# Side-chain recognition between a minibinder and an Rrf2 family regulator

The target was an Rrf2 family transcriptional regulator.

Target sequence: MKKITVLSNACQYAIRSILYLGMCSDEEHKIGVKIISEELEVPQPFLAKLLQKLNKSNLVTSTKGPYGGFYLSDENKEKTVWDVLLEIDGSEKFNQCFLGLSKCGDENPCPIHFTVIAFKQKLFKDFKEKTIAEFVVEIQLKGRYISLKSFEILN

Starting binder sequence: SDYIEQFRRMREYFDDEEARRLVSRILAALEAIEENGGDDSEESQEFLEEMEKILAFFNLFYPDDQ

Predicted complex (target, then binder):
Amino acid sequence: MKKITVLSNACQYAIRSILYLGMCSDEEHKIGVKIISEELEVPQPFLAKLLQKLNKSNLVTSTKGPYGGFYLSDENKEKTVWDVLLEIDGSEKFNQCFLGLSKCGDENPCPIHFTVIAFKQKLFKDFKEKTIAEFVVEIQLKGRYISLKSFEILN
Amino acid sequence: SDYIEQFRRMREYFDDEEARRLVSRILAALEAIEENGGDDSEESQEFLEEMEKILAFFNLFYPDDQ
């Protein structure tokens, strides 16, 4: 059985963390790394480093001190899932792994080849253009949890 | 098959007619593979790998409802 992973574990956890915070946090309701770790089943030391990186890039906001935590400001919510991906993985790996097609599609395109490319571009456009705020609203309308179905990372 | 069910659910997610039409073409290809007794060719296996990538990406944000 062959496992194929489009995004790194770090990127998947970053997206899950940001969407969780978008649903559950604000300036008045900050969330500590321990709670995020428990809700998303992500190891706390890994998550702490990830959140620090995201904070440095203005993708989340942190407050220091014993009552500190993480939340999404209005500015953070104007970012996109694409911005998170660019910060964690960069675009090069994603373009090769997701947007690239198999050898069959490149040299002797079968009838479905262009359909698959067009659909991937359509699906991908949503993630490039929707803000975090818009995604949170959409998730709340469709459901209230985020899960990952992941394949092994090609590193 | 599992791919067919997942792509049918994905199609219902989209309001956009172009996206729905593209998924319908993908479904037709998946159904043709199933009707021929599964995945024998290199071309079919490569297509199914692309379907796995699409599903993995979509399910990251839009998990299955029960």

All structures were modelled, and every verdict on binding came from computation rather than experiment.

## 1. F61L and D65N

Phe61, in the binder's third helix, lay against target Ile15, Leu19, Val81, Phe127 and Phe135, while binder Asp65 had no lasting partner. The two substitutions boosted predicted affinity, and the variant became the parent sequence.

Leu61 kept only Val81, Phe127 and Phe135, and Asn65 remained unengaged. Leucine may have fitted this hydrophobic pocket more comfortably, but removing the charge at 65 could also have contributed.

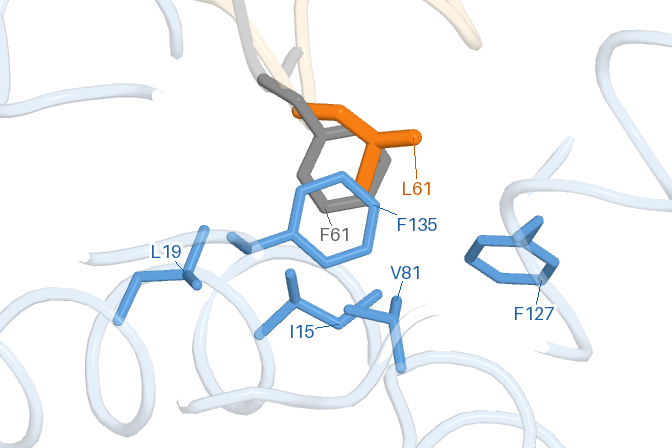
F61L (old side chain gray, new orange) is shown with target Ile15, Leu19, Val81, Phe127 and Phe135 (blue). These views use one predicted model apiece and draw its polar contacts as dashes; some don't hold up in repeat predictions, and the text doesn't count them.

## 2. F58L

Binder Phe58, in the same helix, only grazed target Leu123. The variant's modelled grip was looser than before, and it was set aside.

Leu58 reached both Phe119 and Leu123, while binder Tyr62 lost a hydrogen bond to target Glu138. The larger ring may have supported neighboring binder residues.

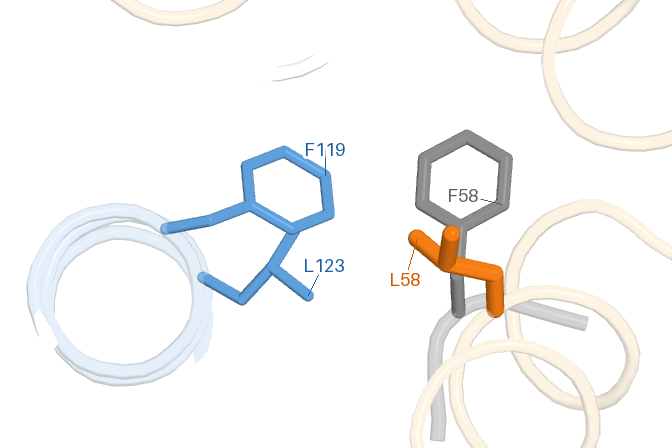
F58L is shown with target Phe119 and Leu123.

## 3. D64Q

Asp64, in the binder's tail, formed a salt bridge with target Arg144. With D64Q introduced, predicted binding stayed about the same, and the parent sequence was retained.

Gln64 merely brushed target Tyr145 and Ile146. The lost ion pair was apparently worth little, as is common where water competes for charges.

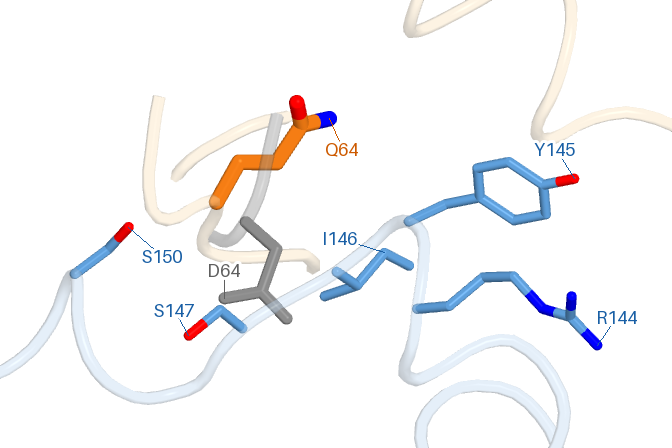
D64Q is shown with target Arg144, Tyr145 and Ile146.

## 4. Y13F, F57M and D64Q

Tyr13, in the binder's first helix, contacted target Lys142, partly through a backbone hydrogen bond. Phe57, in the third, met target Phe94, Phe98, Leu123 and Phe127, and Asp64 still paired with Arg144. Per the model, the combination probably raised affinity, and it became the parent sequence.

Phe13 and Met57 kept those partners, while Gln64 gave up the salt bridge. Because D64Q alone had been neutral, the benefit more likely involved the other two. Flexible methionine may have settled better among the aromatic rings, although the contacts did not establish this.

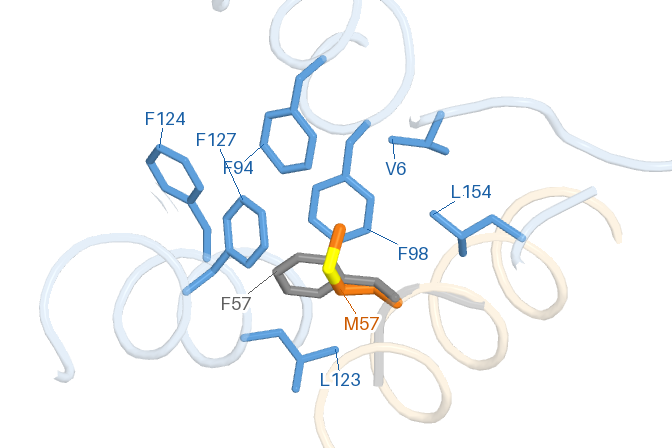
F57M is shown with target Phe94, Phe98, Leu123 and Phe127.

## 5. A19E

Ala19, in the binder's second helix, rested against target Lys122. The substitution compromised predicted affinity and was discarded.

Glu19 still touched the lysine but formed no salt bridge. A carboxylate here may have shed water without gaining a compensating interaction.

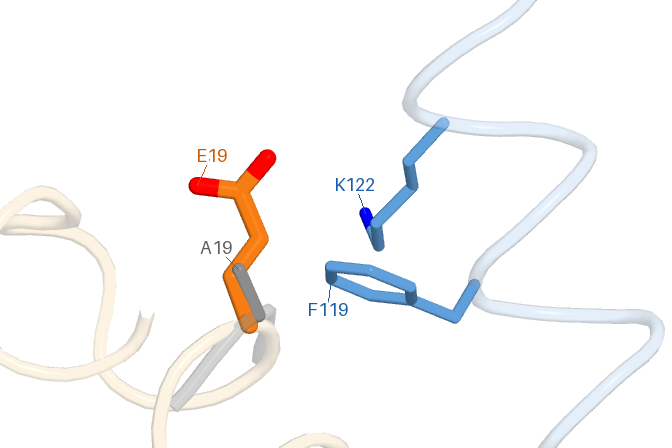
A19E is shown with target Phe119 and Lys122.

## 6. R25Y and F47M

Binder Arg25, in the second helix, touched target Thr115, and Phe47, in the third, covered target Ile112 and Val116. The variant's computed hold was weaker, so the parent sequence stood.

Tyr25 kept Thr115, but Met47 lost Val116. Poorer coverage of this nonpolar patch was a plausible cause, though neither substitution was tested alone.

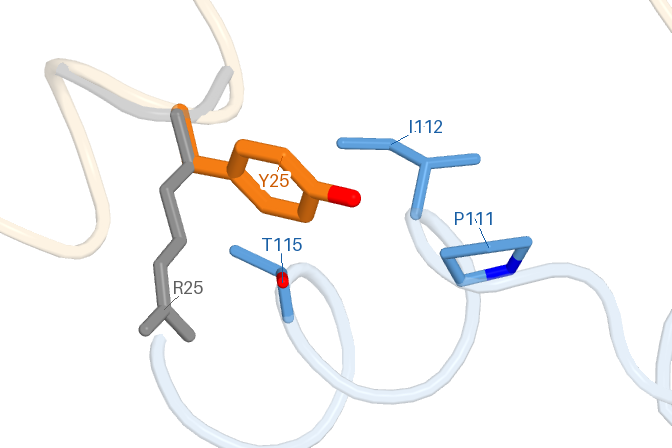
R25Y is shown with target Pro111, Ile112 and Thr115.

## 7. E52G

Glu52, in the binder's third helix, skimmed target Met1 and Ile4. With glycine in its place, predicted binding was essentially unchanged, and the substitution was not kept.

Gly52 retained a faint contact with Ile4. The glutamate side chain seemed dispensable at this peripheral position.

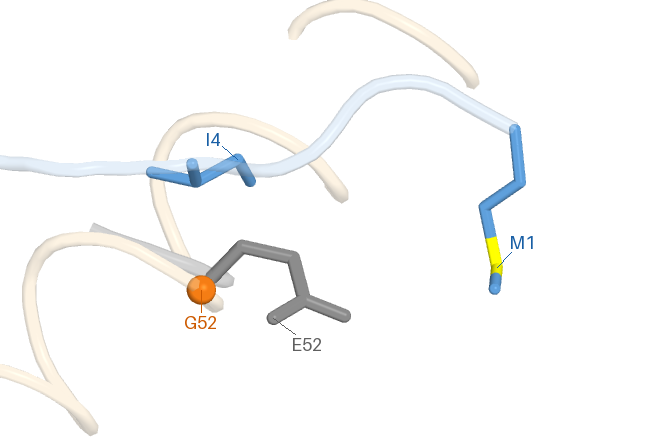
E52G is shown with target Met1 and Ile4.

## 8. M10I, D16E and Y62V

Met10, in the binder's first helix, touched target Phe119, and loop residue Asp16 grazed target Lys122. Binder Tyr62 lay against target Phe135 and Glu138 and hydrogen-bonded to Lys130. According to the model, these substitutions sharply lowered affinity, and they were rejected.

Ile10 kept Phe119 and Glu16 gained a salt bridge to Lys122, but Val62 had no persistent contact. Losing tyrosine's ring and hydroxyl was the likeliest, though unisolated, cause.

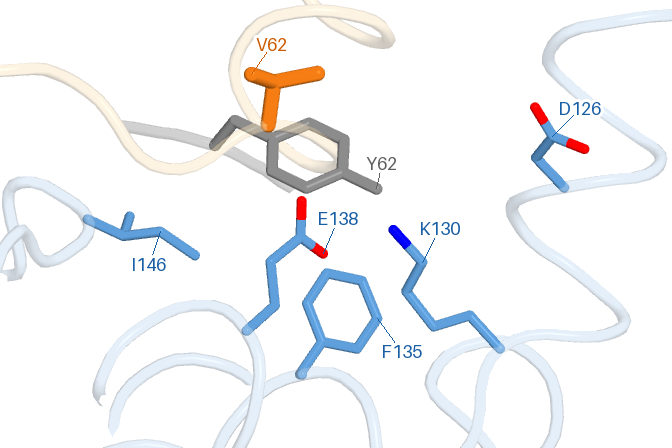
Y62V is shown with target Asp126, Lys130, Phe135 and Glu138.

## 9. M10A, I54F and N65Q

Binder Met10 and third-helix Ile54 both contacted target Phe119, with Ile54 also meeting Lys120. Binder Asn65 now touched target Ser147. The substitutions severely compromised predicted affinity and were dropped.

Ala10 no longer reached the target, Phe54 exchanged Lys120 for Leu123, and Gln65 shifted to Tyr145. A gap beside Phe119, crowding by the new ring, or both could have been responsible.

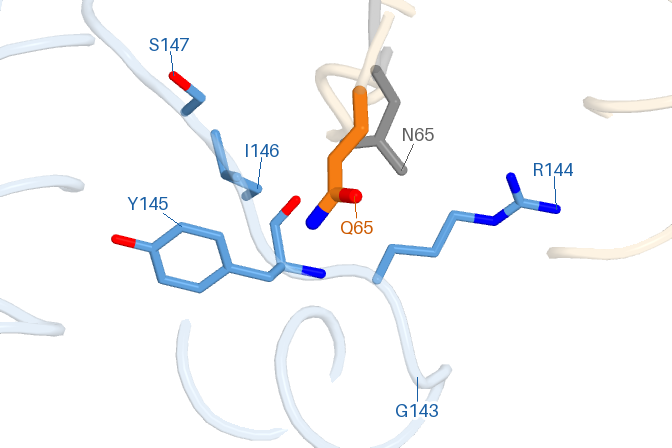
N65Q is shown with target Tyr145, Ile146 and Ser147.

## 10. L22I and Q64L

Leu22, in the binder's second helix, spanned target Thr115, Ala118 and Phe119, while binder Gln64 just reached target Tyr145. The variant's modelled grip was much looser, and the parent sequence remained.

Ile22 held only Phe119, and Leu64 made no stable contact. Suspicion fell mainly on isoleucine, whose branch near the backbone may have suited this surface poorly.

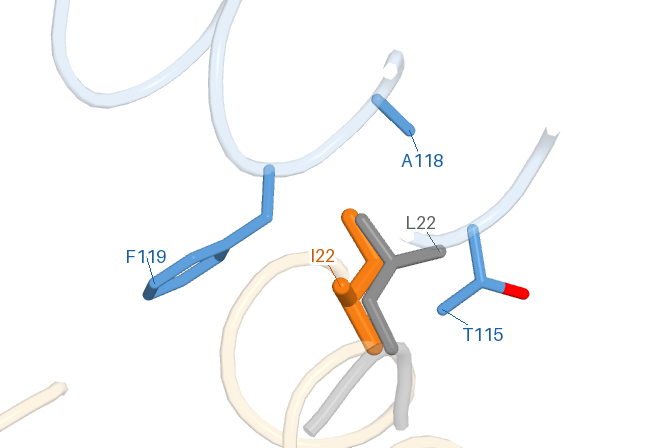
L22I is shown with target Thr115, Ala118 and Phe119.

## 11. F13W, E46Y and E50S

Binder Phe13 adjoined target Lys142. In the third helix, Glu46 had no regular partner, while Glu50 touched target Val116 and formed a salt bridge with Lys120. With all three replaced, predicted binding weakened, and none was adopted.

Trp13 added target Arg144 and Tyr46 reached Cys104, but Ser50 made only a hydrogen bond to Lys120. Binder Lys53 also lost its hydrogen bond to the target's Cys97 backbone. The added aromatic contacts perhaps failed to repay these losses.

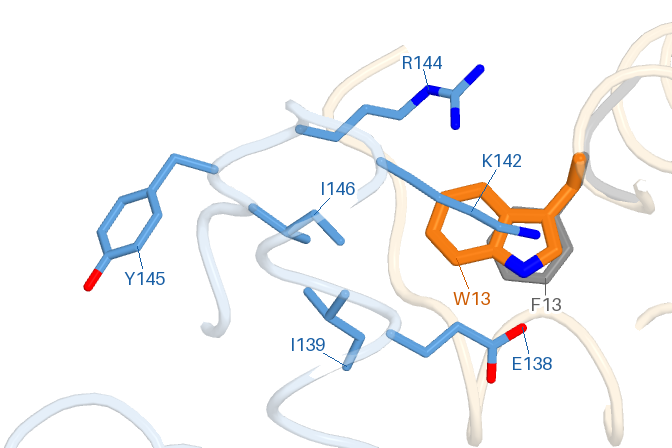
F13W is shown with target Glu138, Lys142 and Arg144.

## 12. F14Y

Phe14, in the loop after the binder's first helix, touched target Phe119 and Lys122. Per the model, F14Y probably improved affinity, and the variant became the parent sequence.

Tyr14 retained only Phe119, while binder Asp16 gained a salt bridge to Lys122 and Asn65 a hydrogen bond to Ser147. The hydroxyl may have suited this partly polar environment, but no direct bond explained the gain.

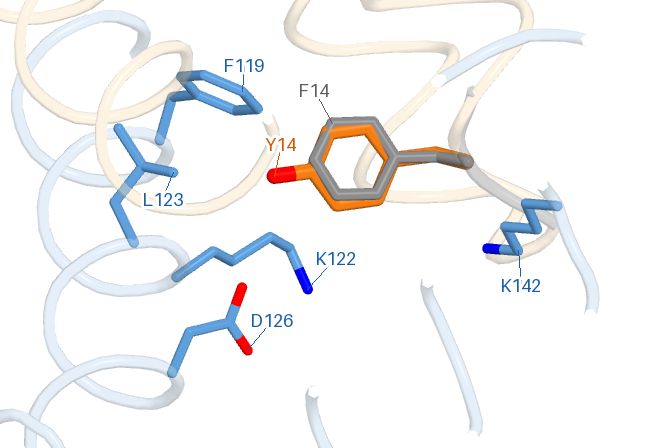
F14Y is shown with target Phe119, Lys122 and Asp126.

## 13. F13L and L22M

Binder Phe13 now contacted target Glu138, Lys142 and Ile146, and Leu22 met target Thr115, Ala118, Phe119 and Lys122. The pair of substitutions reduced predicted affinity and was set aside.

Leu13 lost Glu138 but kept the backbone hydrogen bond to Lys142, and Met22 lost Lys122. Reduced coverage at either position could have accounted for the decline.

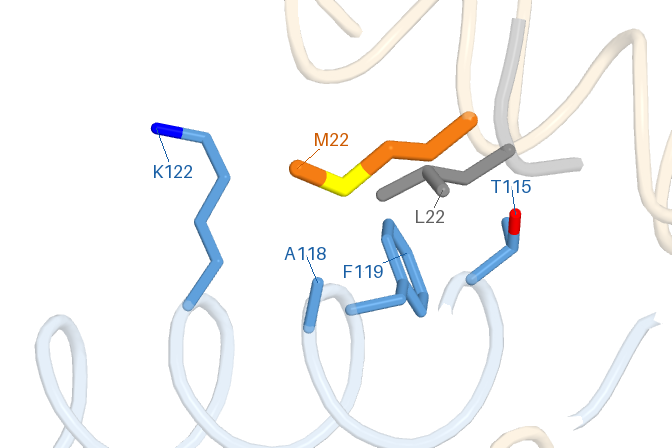
L22M is shown with target Thr115, Ala118, Phe119 and Lys122.

## 14. L22V

Binder Leu22, with those same target partners, was replaced by valine alone. The computed grip was far looser, and the parent sequence was kept.

Val22 lost Ala118 and Lys122, and binder Asp16 lost its salt bridge. Together with the isoleucine and methionine variants, this suggested that the site needed leucine's particular reach and shape, beyond simple hydrophobicity.

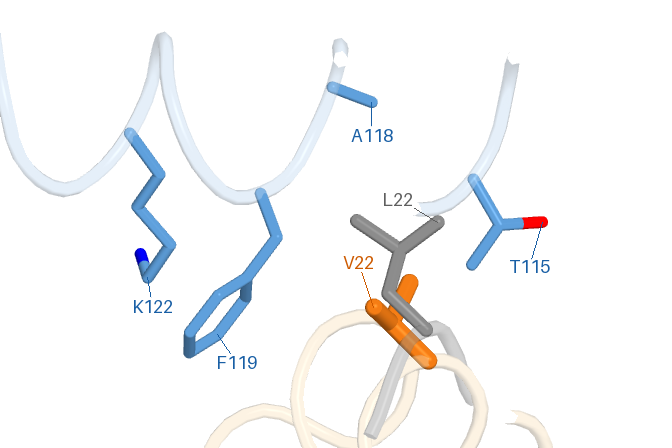
L22V is shown with target Thr115, Ala118, Phe119 and Lys122.

## 15. D15W and E18Y

Binder loop residue Asp15 grazed target Lys142, and second-helix Glu18 touched target Lys122. With both substitutions introduced, predicted binding stayed about level, and neither was carried forward.

Trp15 spread over target Leu141, Lys142 and Tyr145, while Tyr18 only skimmed Ala118. The Asp16 salt bridge and Asn65 hydrogen bond disappeared, possibly offsetting the new packing.

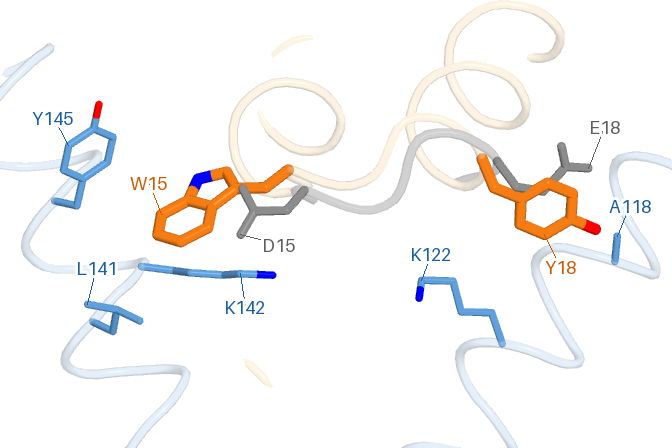
D15W and E18Y are shown with target Ala118, Lys122, Leu141, Lys142 and Tyr145.

## 16. R25E, I26M and E50D

Binder Arg25 and Ile26 both touched target Thr115, and Glu50 engaged target Val116 and Lys120. In the model, the combination probably did not alter affinity, so the parent sequence stayed.

Glu25 hydrogen-bonded to Thr115, Met26 moved to Val116 and Phe119, and Asp50 preserved the salt bridge. These positions appeared tolerant, although opposing effects could have cancelled.

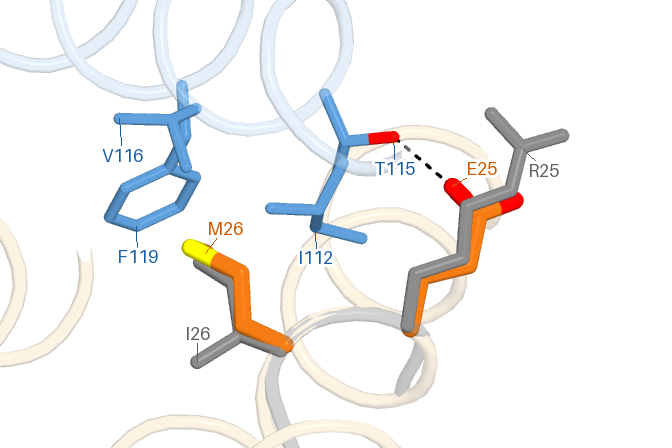
I26M and R25E are shown with target Thr115, Val116 and Phe119.

## 17. E50D

Binder Glu50, beside target Val116 and paired with Lys120, was shortened to aspartate on its own. The substitution spared predicted affinity and was not adopted.

Asp50 kept both partners, suggesting that either acid could serve. Binder Tyr62 lost its hydrogen bond to target Glu138 without evident cost, so that loss alone probably did not explain the F58L result.

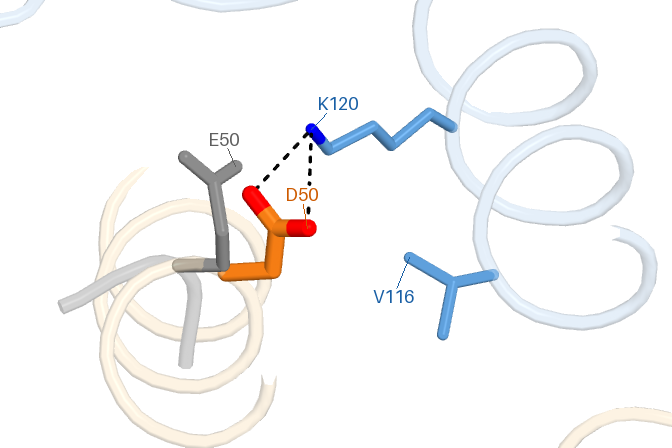
E50D is shown with target Val116 and Lys120.

## What the predictions favored

The best design was variant 12, carrying Y13F, F14Y, F57M, F61L, D64Q and D65N. Its interface was modelled with confidence, and its predicted binding was far better than that of the starting design.

Final binder sequence: SDYIEQFRRMREFYDDEEARRLVSRILAALEAIEENGGDDSEESQEFLEEMEKILAMFNLLYPQNQ

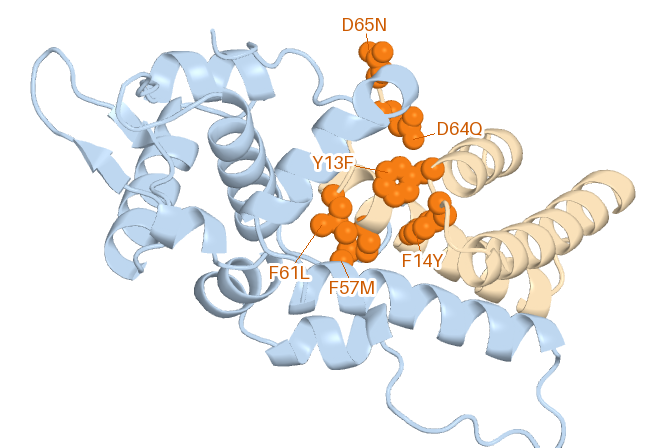
The final complex is shown with the target pale blue, the binder pale orange and the substituted side chains as orange spheres.

The predictions favored close-fitting nonpolar side chains on two target surfaces. Around target Phe119 lay binder Met10, Tyr14, Leu22, Val23 and Ile54, with Phe47 covering nearby Ile112 and Val116. Leucine at 22 and tyrosine at 14 had direct support from single substitutions. Around target Phe127, the improved variants carried Met57 and Leu61 in place of phenylalanines, while neighboring position 58 preferred phenylalanine to leucine.

At the margins, the models were consistent with keeping binder Phe13 against target Lys142, Tyr62 between Lys130, Phe135 and Glu138, and an acid at 50 facing Lys120. Binder positions 52 and 64 appeared permissive.

The predictions argued against β-branched residues at 22 and glutamate in place of Ala19. Less certainly, they disfavored smaller residues at 10, 47 and 62 and a bulky ring at 54. Adding aromatic bulk at the rim brought no net predicted gain in the combinations tried.